# Tuning a minibinder against a bacterial toluene tolerance protein

An arginine stands out at this site on the bacterial toluene tolerance protein, a long, charged side chain among the mostly greasy residues of a target helix. Other helices, strands and loops complete the surface facing a 92-residue minibinder. The interfaces described here are computer models, and every effect on binding is predicted from them rather than measured.

Target sequence: MNARFRTLAFLATFAFALPALAAKEDPIAKPVKTVVQSVRYERDALALKHFGSQEQGKFLLGDNWDKGTDAQRKEFVTLFQDLFANIAFPRVRENFKNLDSITYEPSQVQGPEATVASTVFIKHPLKTQEMKLKYRLVKEAAAWKVVDVTVLGSSMLQDIRDTQVKPLMEKGGWDLLLERMRTELAKVKKK

Starting binder, the first lead: SLTVAERFEKLKNPGFFGPPLLFMFFAFNFPLASEEDQHRVAELIIEAAEEAKMEAVKRFFKKLLRFVIEEILLPNGQEEMAEKYKKRLGEI

The predicted pose of the binder on its target:
Amino acid sequence: MNARFRTLAFLATFAFALPALAAKEDPIAKPVKTVVQSVRYERDALALKHFGSQEQGKFLLGDNWDKGTDAQRKEFVTLFQDLFANIAFPRVRENFKNLDSITYEPSQVQGPEATVASTVFIKHPLKTQEMKLKYRLVKEAAAWKVVDVTVLGSSMLQDIRDTQVKPLMEKGGWDLLLERMRTELAKVKKK
Amino acid sequence: SLTVAERFEKLKNPGFFGPPLLFMFFAFNFPLASEEDQHRVAELIIEAAEEAKMEAVKRFFKKLLRFVIEEILLPNGQEEMAEKYKKRLGEI
Repeated sequence: MNARFRTLAFLATFAFALPALAAKEDPIAKPVKTVVQSVRYERDALALKHFGSQEQGKFLLGDNWDKGTDAQRKEFVTLFQDLFANIAFPRVRENFKNLDSITYEPSQVQGPEATVASTVFIKHPLKTQEMKLKYRLVKEAAAWKVVDVTVLGSSMLQDIRDTQVKPLMEKGGWDLLLERMRTELAKVKKK
Repeated sequence: SLTVAERFEKLKNPGFFGPPLLFMFFAFNFPLASEEDQHRVAELIIEAAEEAKMEAVKRFFKKLLRFVIEEILLPNGQEEMAEKYKKRLGEI
């Protein structure tokens, strides 16, 4: 009698543990991990597929986004992604040369947006350096897309908007912005 | 085998992705530099903020110096250097 009840209690305890042990990877953090891994191993096209490029364009252009033509918006997205791959990704790979480890915190969801906090540990002779990052994601259709990274309160997209996109739009509109991006891309591909 | 200061000079006018590249550069590289190189880079940030023709660019370089002070120098126990550049930041 008592042995059967002990066995049932053990099985119930084991059953409660199974859901925790089988907990799947955070589906919102997975795109972030995929981007980081893809950049590290030179799979740039795969990394770019996980970017929320429409939301990036809307943020960077603000009220001017909808005032552009379909062709202007499409070219901006293409140029921005190409600049990302040719300028930013090589620097990430260089900075990760001495990577020790990366940790990720559980995602935080706020309606159609989410954040994922991460800590990057870089090994060097005197100590391990920590760098704290926060990724911003948006849900596009059925998929969570990475749109921004923040380093201790400094948003990548906000800095680009305020120092590059907004001033160029104010000076010469869509035509000046796109020409400057084409010129910048041509310079980096020449090297 | 470029120094941190030499690498900063190449990045301070890096075009379209300049700002995020500079933040990533400092997060990964500035803490590893010698104090001499850290001083040189902090002076270069101040120079860039003072020379900025656009207020948005000036605010960006001031933010970058504040990041260096608050998130690198102070946590690493470099209080004398942090106080020096906090004073300089207030003068920009």

1. F60W replaces a phenylalanine in binder helix 4 that rests on the target's Asp159 and Thr163. As a variant of the current lead, it is predicted to be an equally effective binder. Tryptophan keeps both partners and adds a hydrogen bond to Asp159, which may only repay the cost of displacing water. Phe60 stays.

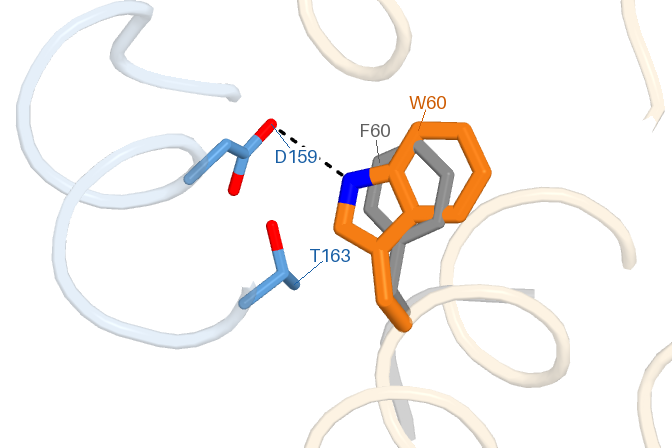
F60W beside target Asp159 and Thr163, with the old side chain in gray, the new one in orange and target residues in blue. These views use one predicted model apiece and draw its polar contacts as dashes; the description keeps to bonds found in a majority of the models.

2. N76R changes a helix 4 asparagine that hydrogen-bonds to target Lys127. The mutant is expected to be just as able to bind. Arginine gives up that bond and only grazes target Gln129, which suggests the bond contributes little. The edit is set aside.

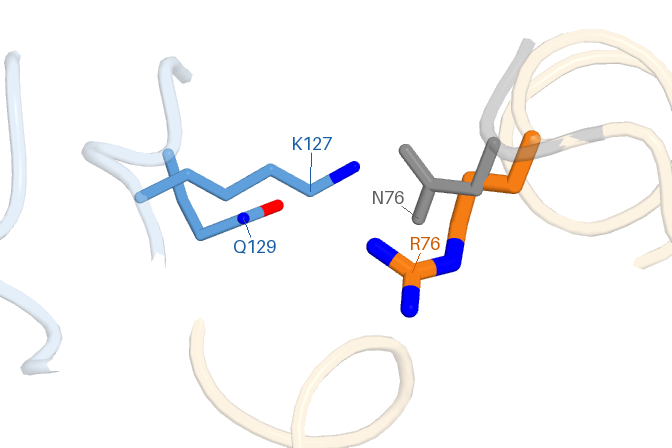
N76R with target Lys127 and Gln129.

3. F16W enlarges a binder loop residue nestled among target Phe80, Leu83, Ile160, Gln164, Val165, Leu177 and Met181. The modelled binder grips the target just as firmly as the current lead. Tryptophan keeps these neighbours and hydrogen-bonds to Gln164, but phenylalanine probably fills this greasy pocket well enough, and it remains.

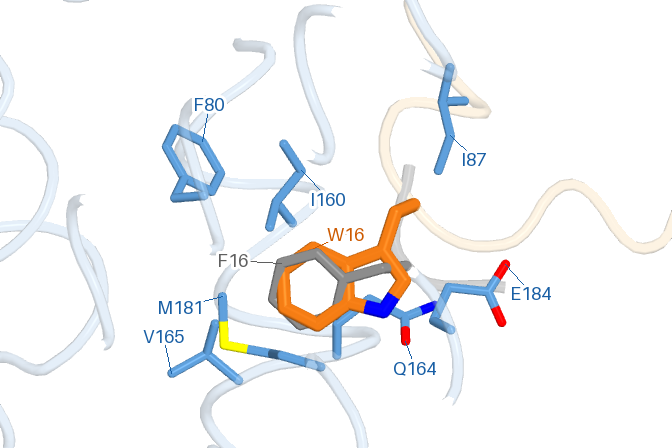
F16W among target residues including Phe80, Ile160, Gln164 and Met181.

4. F67G removes a helix 4 ring that lies against Val151 and Leu152 in a target loop. The mutant is predicted to be a far stronger binder and becomes the current lead. Glycine merely brushes Leu152, while binder Phe23 gains target Leu152 and Asp159, and binder Leu32 reaches Ile122. Some contacts go, including the salt bridge from binder Arg7 to target Glu94. The likely explanation is that the ring crowds the loop, and removing it lets the binder settle differently.

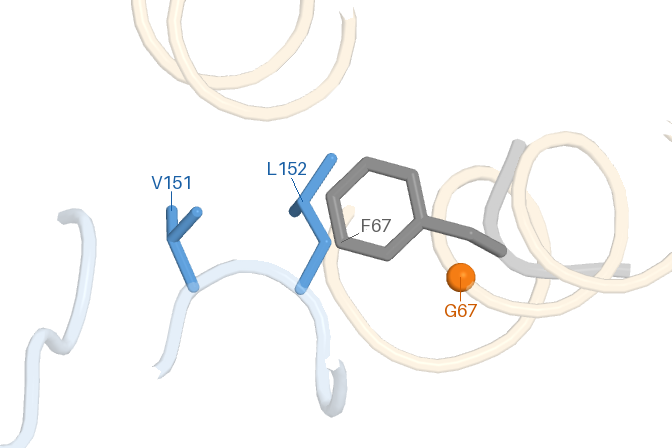
F67G next to target Val151 and Leu152.

5. K63S shortens a helix 4 lysine that hydrogen-bonds to target Ser154 and forms a salt bridge with Asp159. The edit is predicted to leave binding unchanged. Serine makes no lasting contact with the target, so the lysine's polar links may be worth little against competing water. Lys63 is retained.

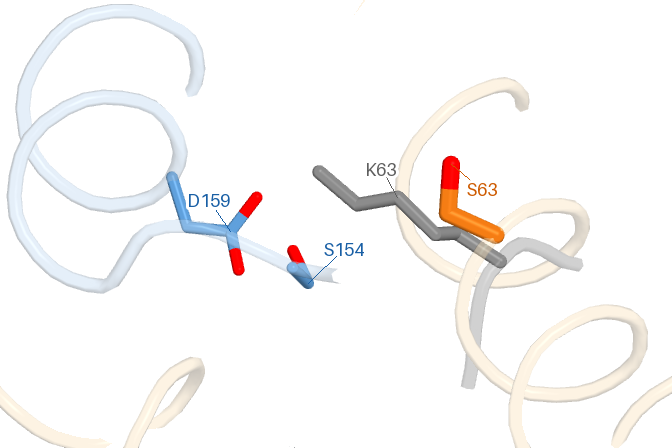
K63S with target Ser154 and Asp159.

6. E71V swaps out a helix 4 glutamate that leans on target Leu152. The computed grip matches that of the current lead, which keeps Glu71. Valine touches the same leucine, suggesting that this contact has no need of a charge.

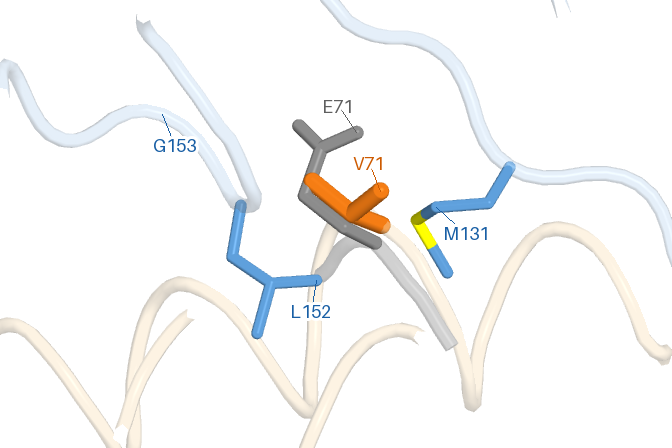
E71V near target Met131, Leu152 and Gly153.

7. F28W expands a ring in binder helix 2 that sits against target Asn95, Phe96, Val120 and Ile122. The mutant is modelled as an equally good binder. Tryptophan also reaches Asn98, Leu99 and Met131 and hydrogen-bonds to the Asn95 backbone. However, binder Asn29 loses its bond to Asn95 and binder Ile72 leaves Met131, so gains and losses may cancel. Phe28 stays.

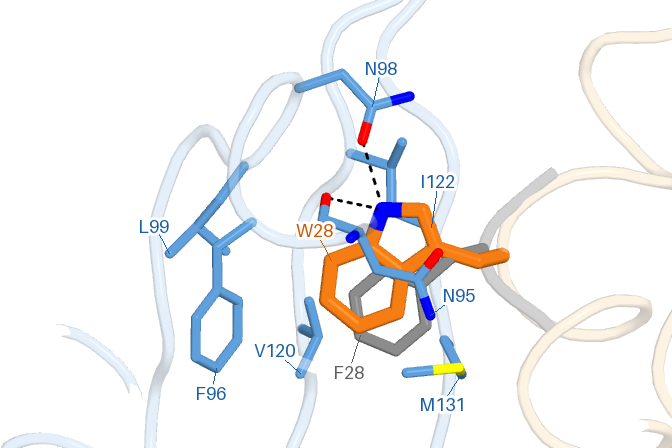
F28W among target residues including Asn95, Phe96, Val120 and Ile122.

8. L21M alters a helix 2 leucine that meets target Ile87, Ala88 and Arg91, the site's prominent arginine. This variant is expected to bind about as well as the current lead. Methionine holds Ala88 and Arg91 while binder Phe17 takes over Ile87, so much the same surface seems to be covered. Leu21 is kept.

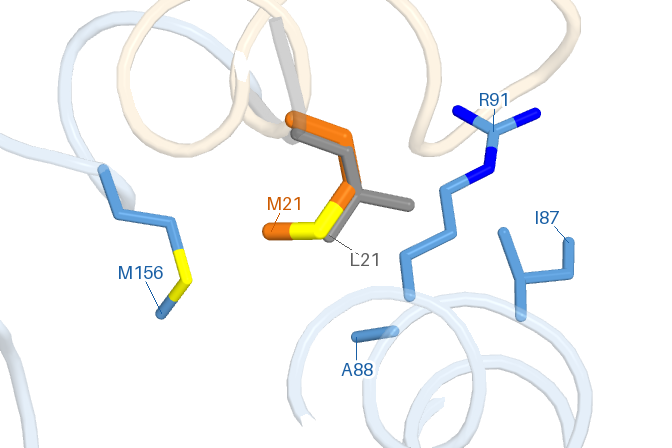
L21M with target Ile87, Ala88, Arg91 and Met156.

9. F17L changes a binder loop residue in contact with target Phe80, Leu83 and Ile160. The resulting binder is predicted to grip more firmly, and the edit joins G67's parent edit, F67G, in the current lead. Leucine lies against Leu83 and Phe84, and binder Phe23 picks up target Val151. A smaller, branched side chain may fit this helical surface more easily than a flat ring.

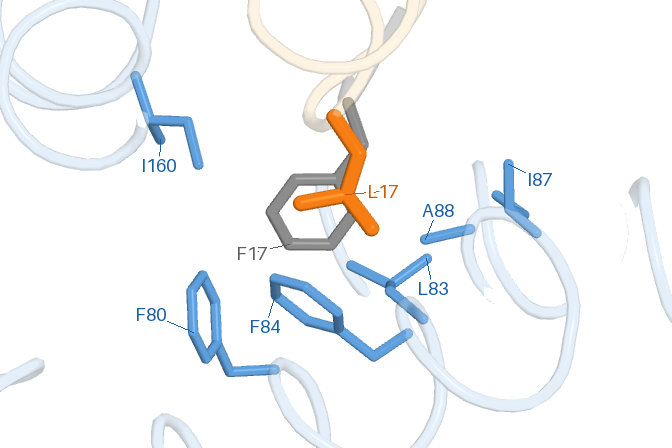
F17L among target residues including Phe80, Leu83, Phe84 and Ile160.

10. P20W replaces a helix 2 proline that touches target Met156 and Ile160. The mutant is computed to be an equally effective binder, so Pro20 remains. Tryptophan spreads across target Phe84, Ala88, Arg91, Val92 and Met156, but binder Asn29 and Leu32 lose their contacts with Asn95 and Asn98, respectively. Making room for the ring may cost as much as it brings.

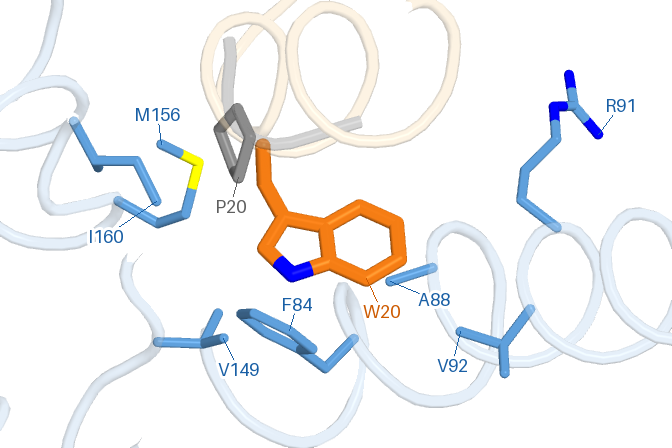
P20W with target residues including Phe84, Arg91, Met156 and Ile160.

11. M54N edits a binder loop methionine resting on target Pro167. The predicted ability to bind stays about the same. Asparagine finds no steady partner, which suggests that the proline contact is a minor one. The current lead keeps Met54.

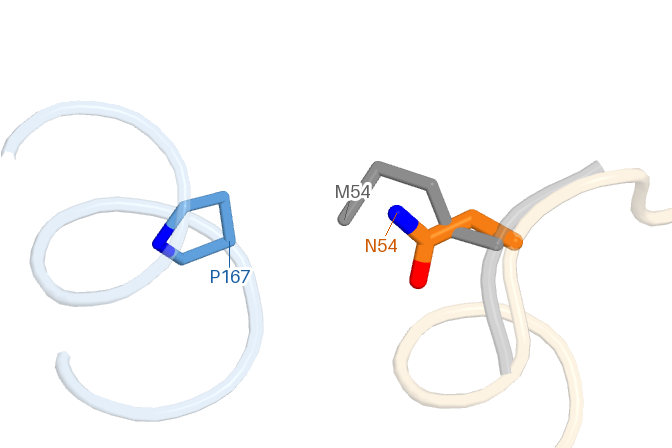
M54N beside target Pro167.

12. N76H returns to binder Asn76, which in the current lead hydrogen-bonds to target Gln129. The modelled grip is just as firm. Histidine bonds to the same glutamine, apparently a like-for-like exchange at a tolerant position, and is not carried forward.

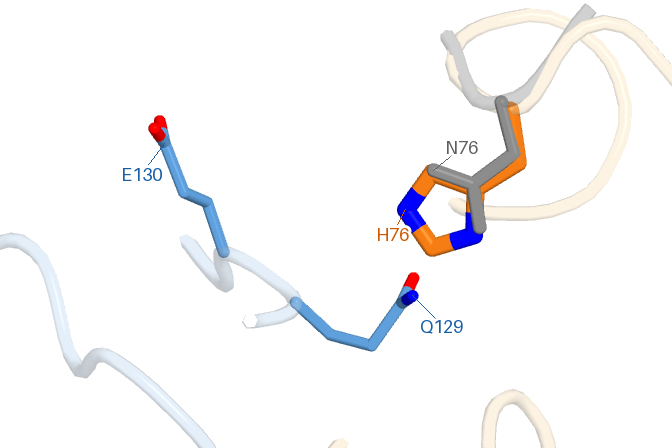
N76H with target Gln129 and Glu130.

13. E71G strips away the binder glutamate side chain lying on target Leu152. The mutant is predicted to be a comparable binder. Glycine only skims target Met131 and Leu152, so, taken with the valine result, neither charge nor bulk seems important here. Glu71 again stays.

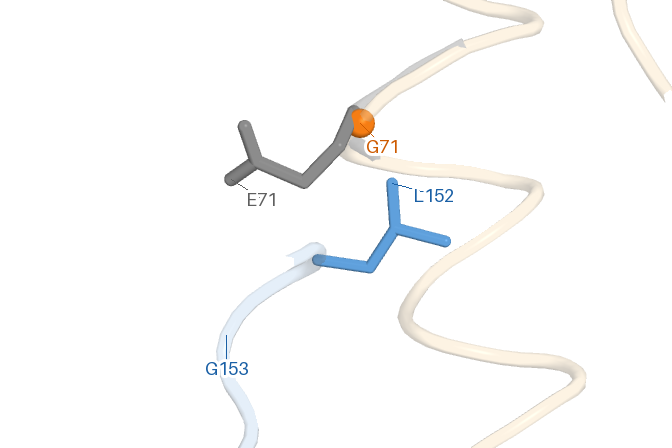
E71G near target Leu152 and Gly153.

14. F23P replaces a helix 2 ring that touches target Val151, Leu152, Ser154 and Asp159. The edit is expected to leave the binder better able to bind, and this mutant becomes the current lead. Proline retains Val151 and Ser154. Elsewhere, binder Leu11 meets target Arg91, Leu17 gains Ile87, and Phe16 trades Ile160, Val165 and Leu177 for Glu184. Less bulk beside the target loop may again improve the fit, though proline could also act by reshaping the helix.

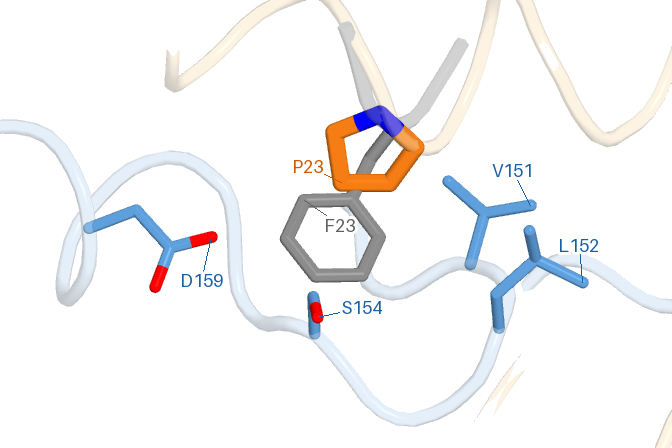
F23P with target Val151, Leu152, Ser154 and Asp159.

15. F26V changes a helix 2 phenylalanine that only just reaches target Leu152. The binder is predicted to hold on as firmly as before. Valine makes fuller contact with Leu152 while binder Pro23 loses target Val151, perhaps an even trade. Phe26 is retained.

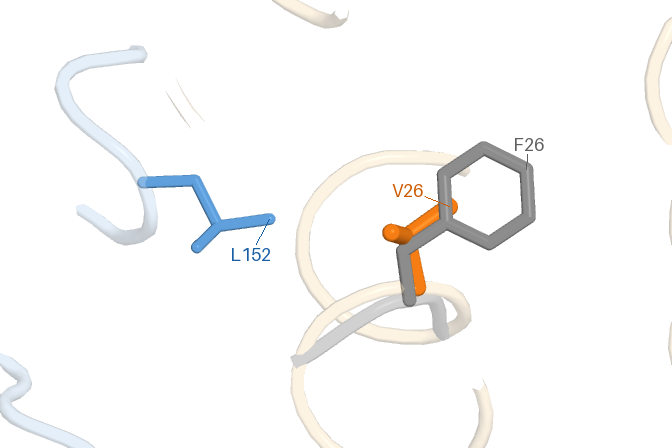
F26V beside target Leu152.

16. L32F alters a helix 2 leucine set against target Asn98, Ile122 and His124. The mutant is modelled as an equally capable binder. Phenylalanine leaves Asn98 and adds Lys127 and Gln129, and binder Pro31 gains a backbone hydrogen bond with Lys127. These flexible, polar neighbours probably offer a ring little reward, and Leu32 stays.

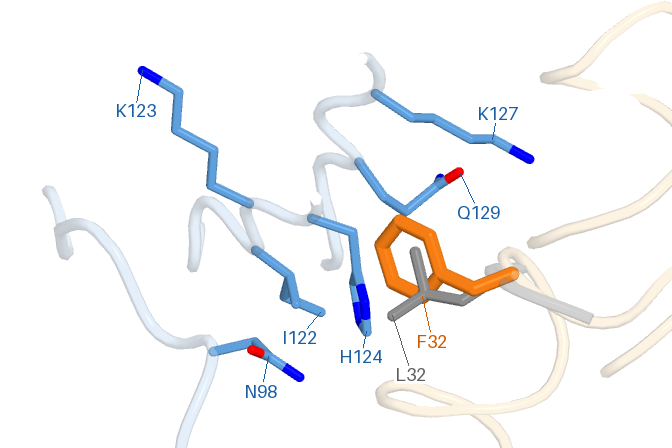
L32F among target residues including Ile122, His124, Lys127 and Gln129.

17. L17V shortens the binder loop leucine, which now touches target Leu83, Phe84, Ile87 and Ile160 and makes a backbone hydrogen bond with Gln164. The variant is expected to be just as able to bind. Valine keeps Phe84 and the hydrogen bond, while binder Phe16 gains target Val165, Leu168 and Leu177, possibly compensating for the rest. Leu17 remains.

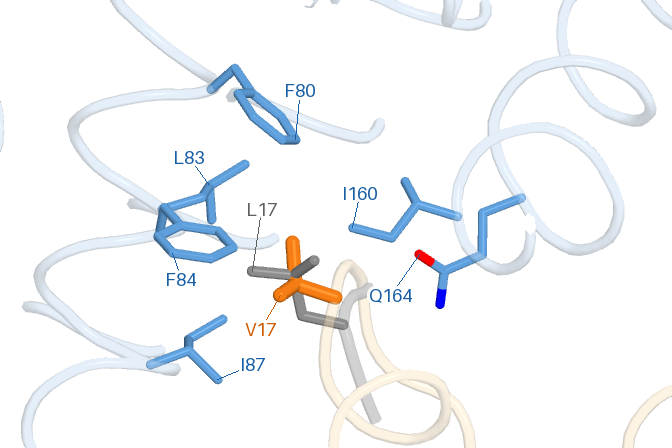
L17V with target residues including Leu83, Phe84, Ile87 and Gln164.

The best design of the series carries F17L, F23P and F67G, and it is predicted to bind far better than the start, with a confidently modelled interface.

Final binder: SLTVAERFEKLKNPGFLGPPLLPMFFAFNFPLASEEDQHRVAELIIEAAEEAKMEAVKRFFKKLLRGVIEEILLPNGQEEMAEKYKKRLGEI

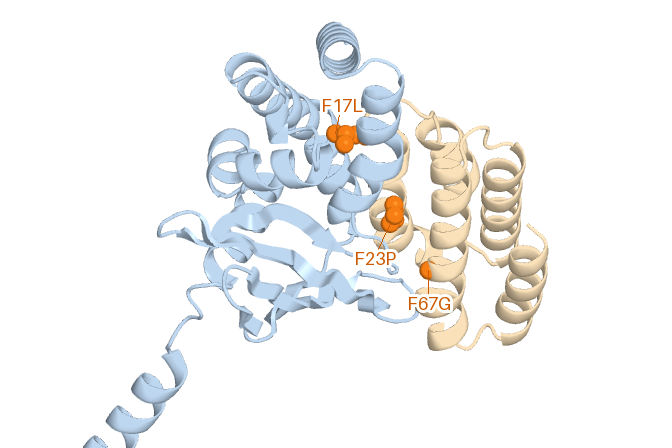
The whole final complex, with the target in pale blue, the binder in pale orange and the side chains that differ from the start as orange spheres.

The predictions favor a largely hydrophobic interface carried by binder helix 2 and the loop before it. Binder Phe16 and Leu17 cover the target helices around Leu83, Leu21 lies beside Ile87 and Arg91, and Phe28 and Leu32 cover the patch around Ile122. Positions 16 and 28 accept phenylalanine or tryptophan, 21 leucine or methionine, and 32 leucine or phenylalanine. Position 17 does better with leucine or valine than with phenylalanine.

Above all, the models favor leaving room for the target loop from Val151 to Ser154, with glycine at binder position 67 and proline at 23. Phenylalanine is the residue to avoid at both. Binder positions 54, 63, 71 and 76 tolerate the edits tried, and enlarging a side chain to tryptophan at 16, 20, 28 or 60 brings new contacts but no predicted gain in binding.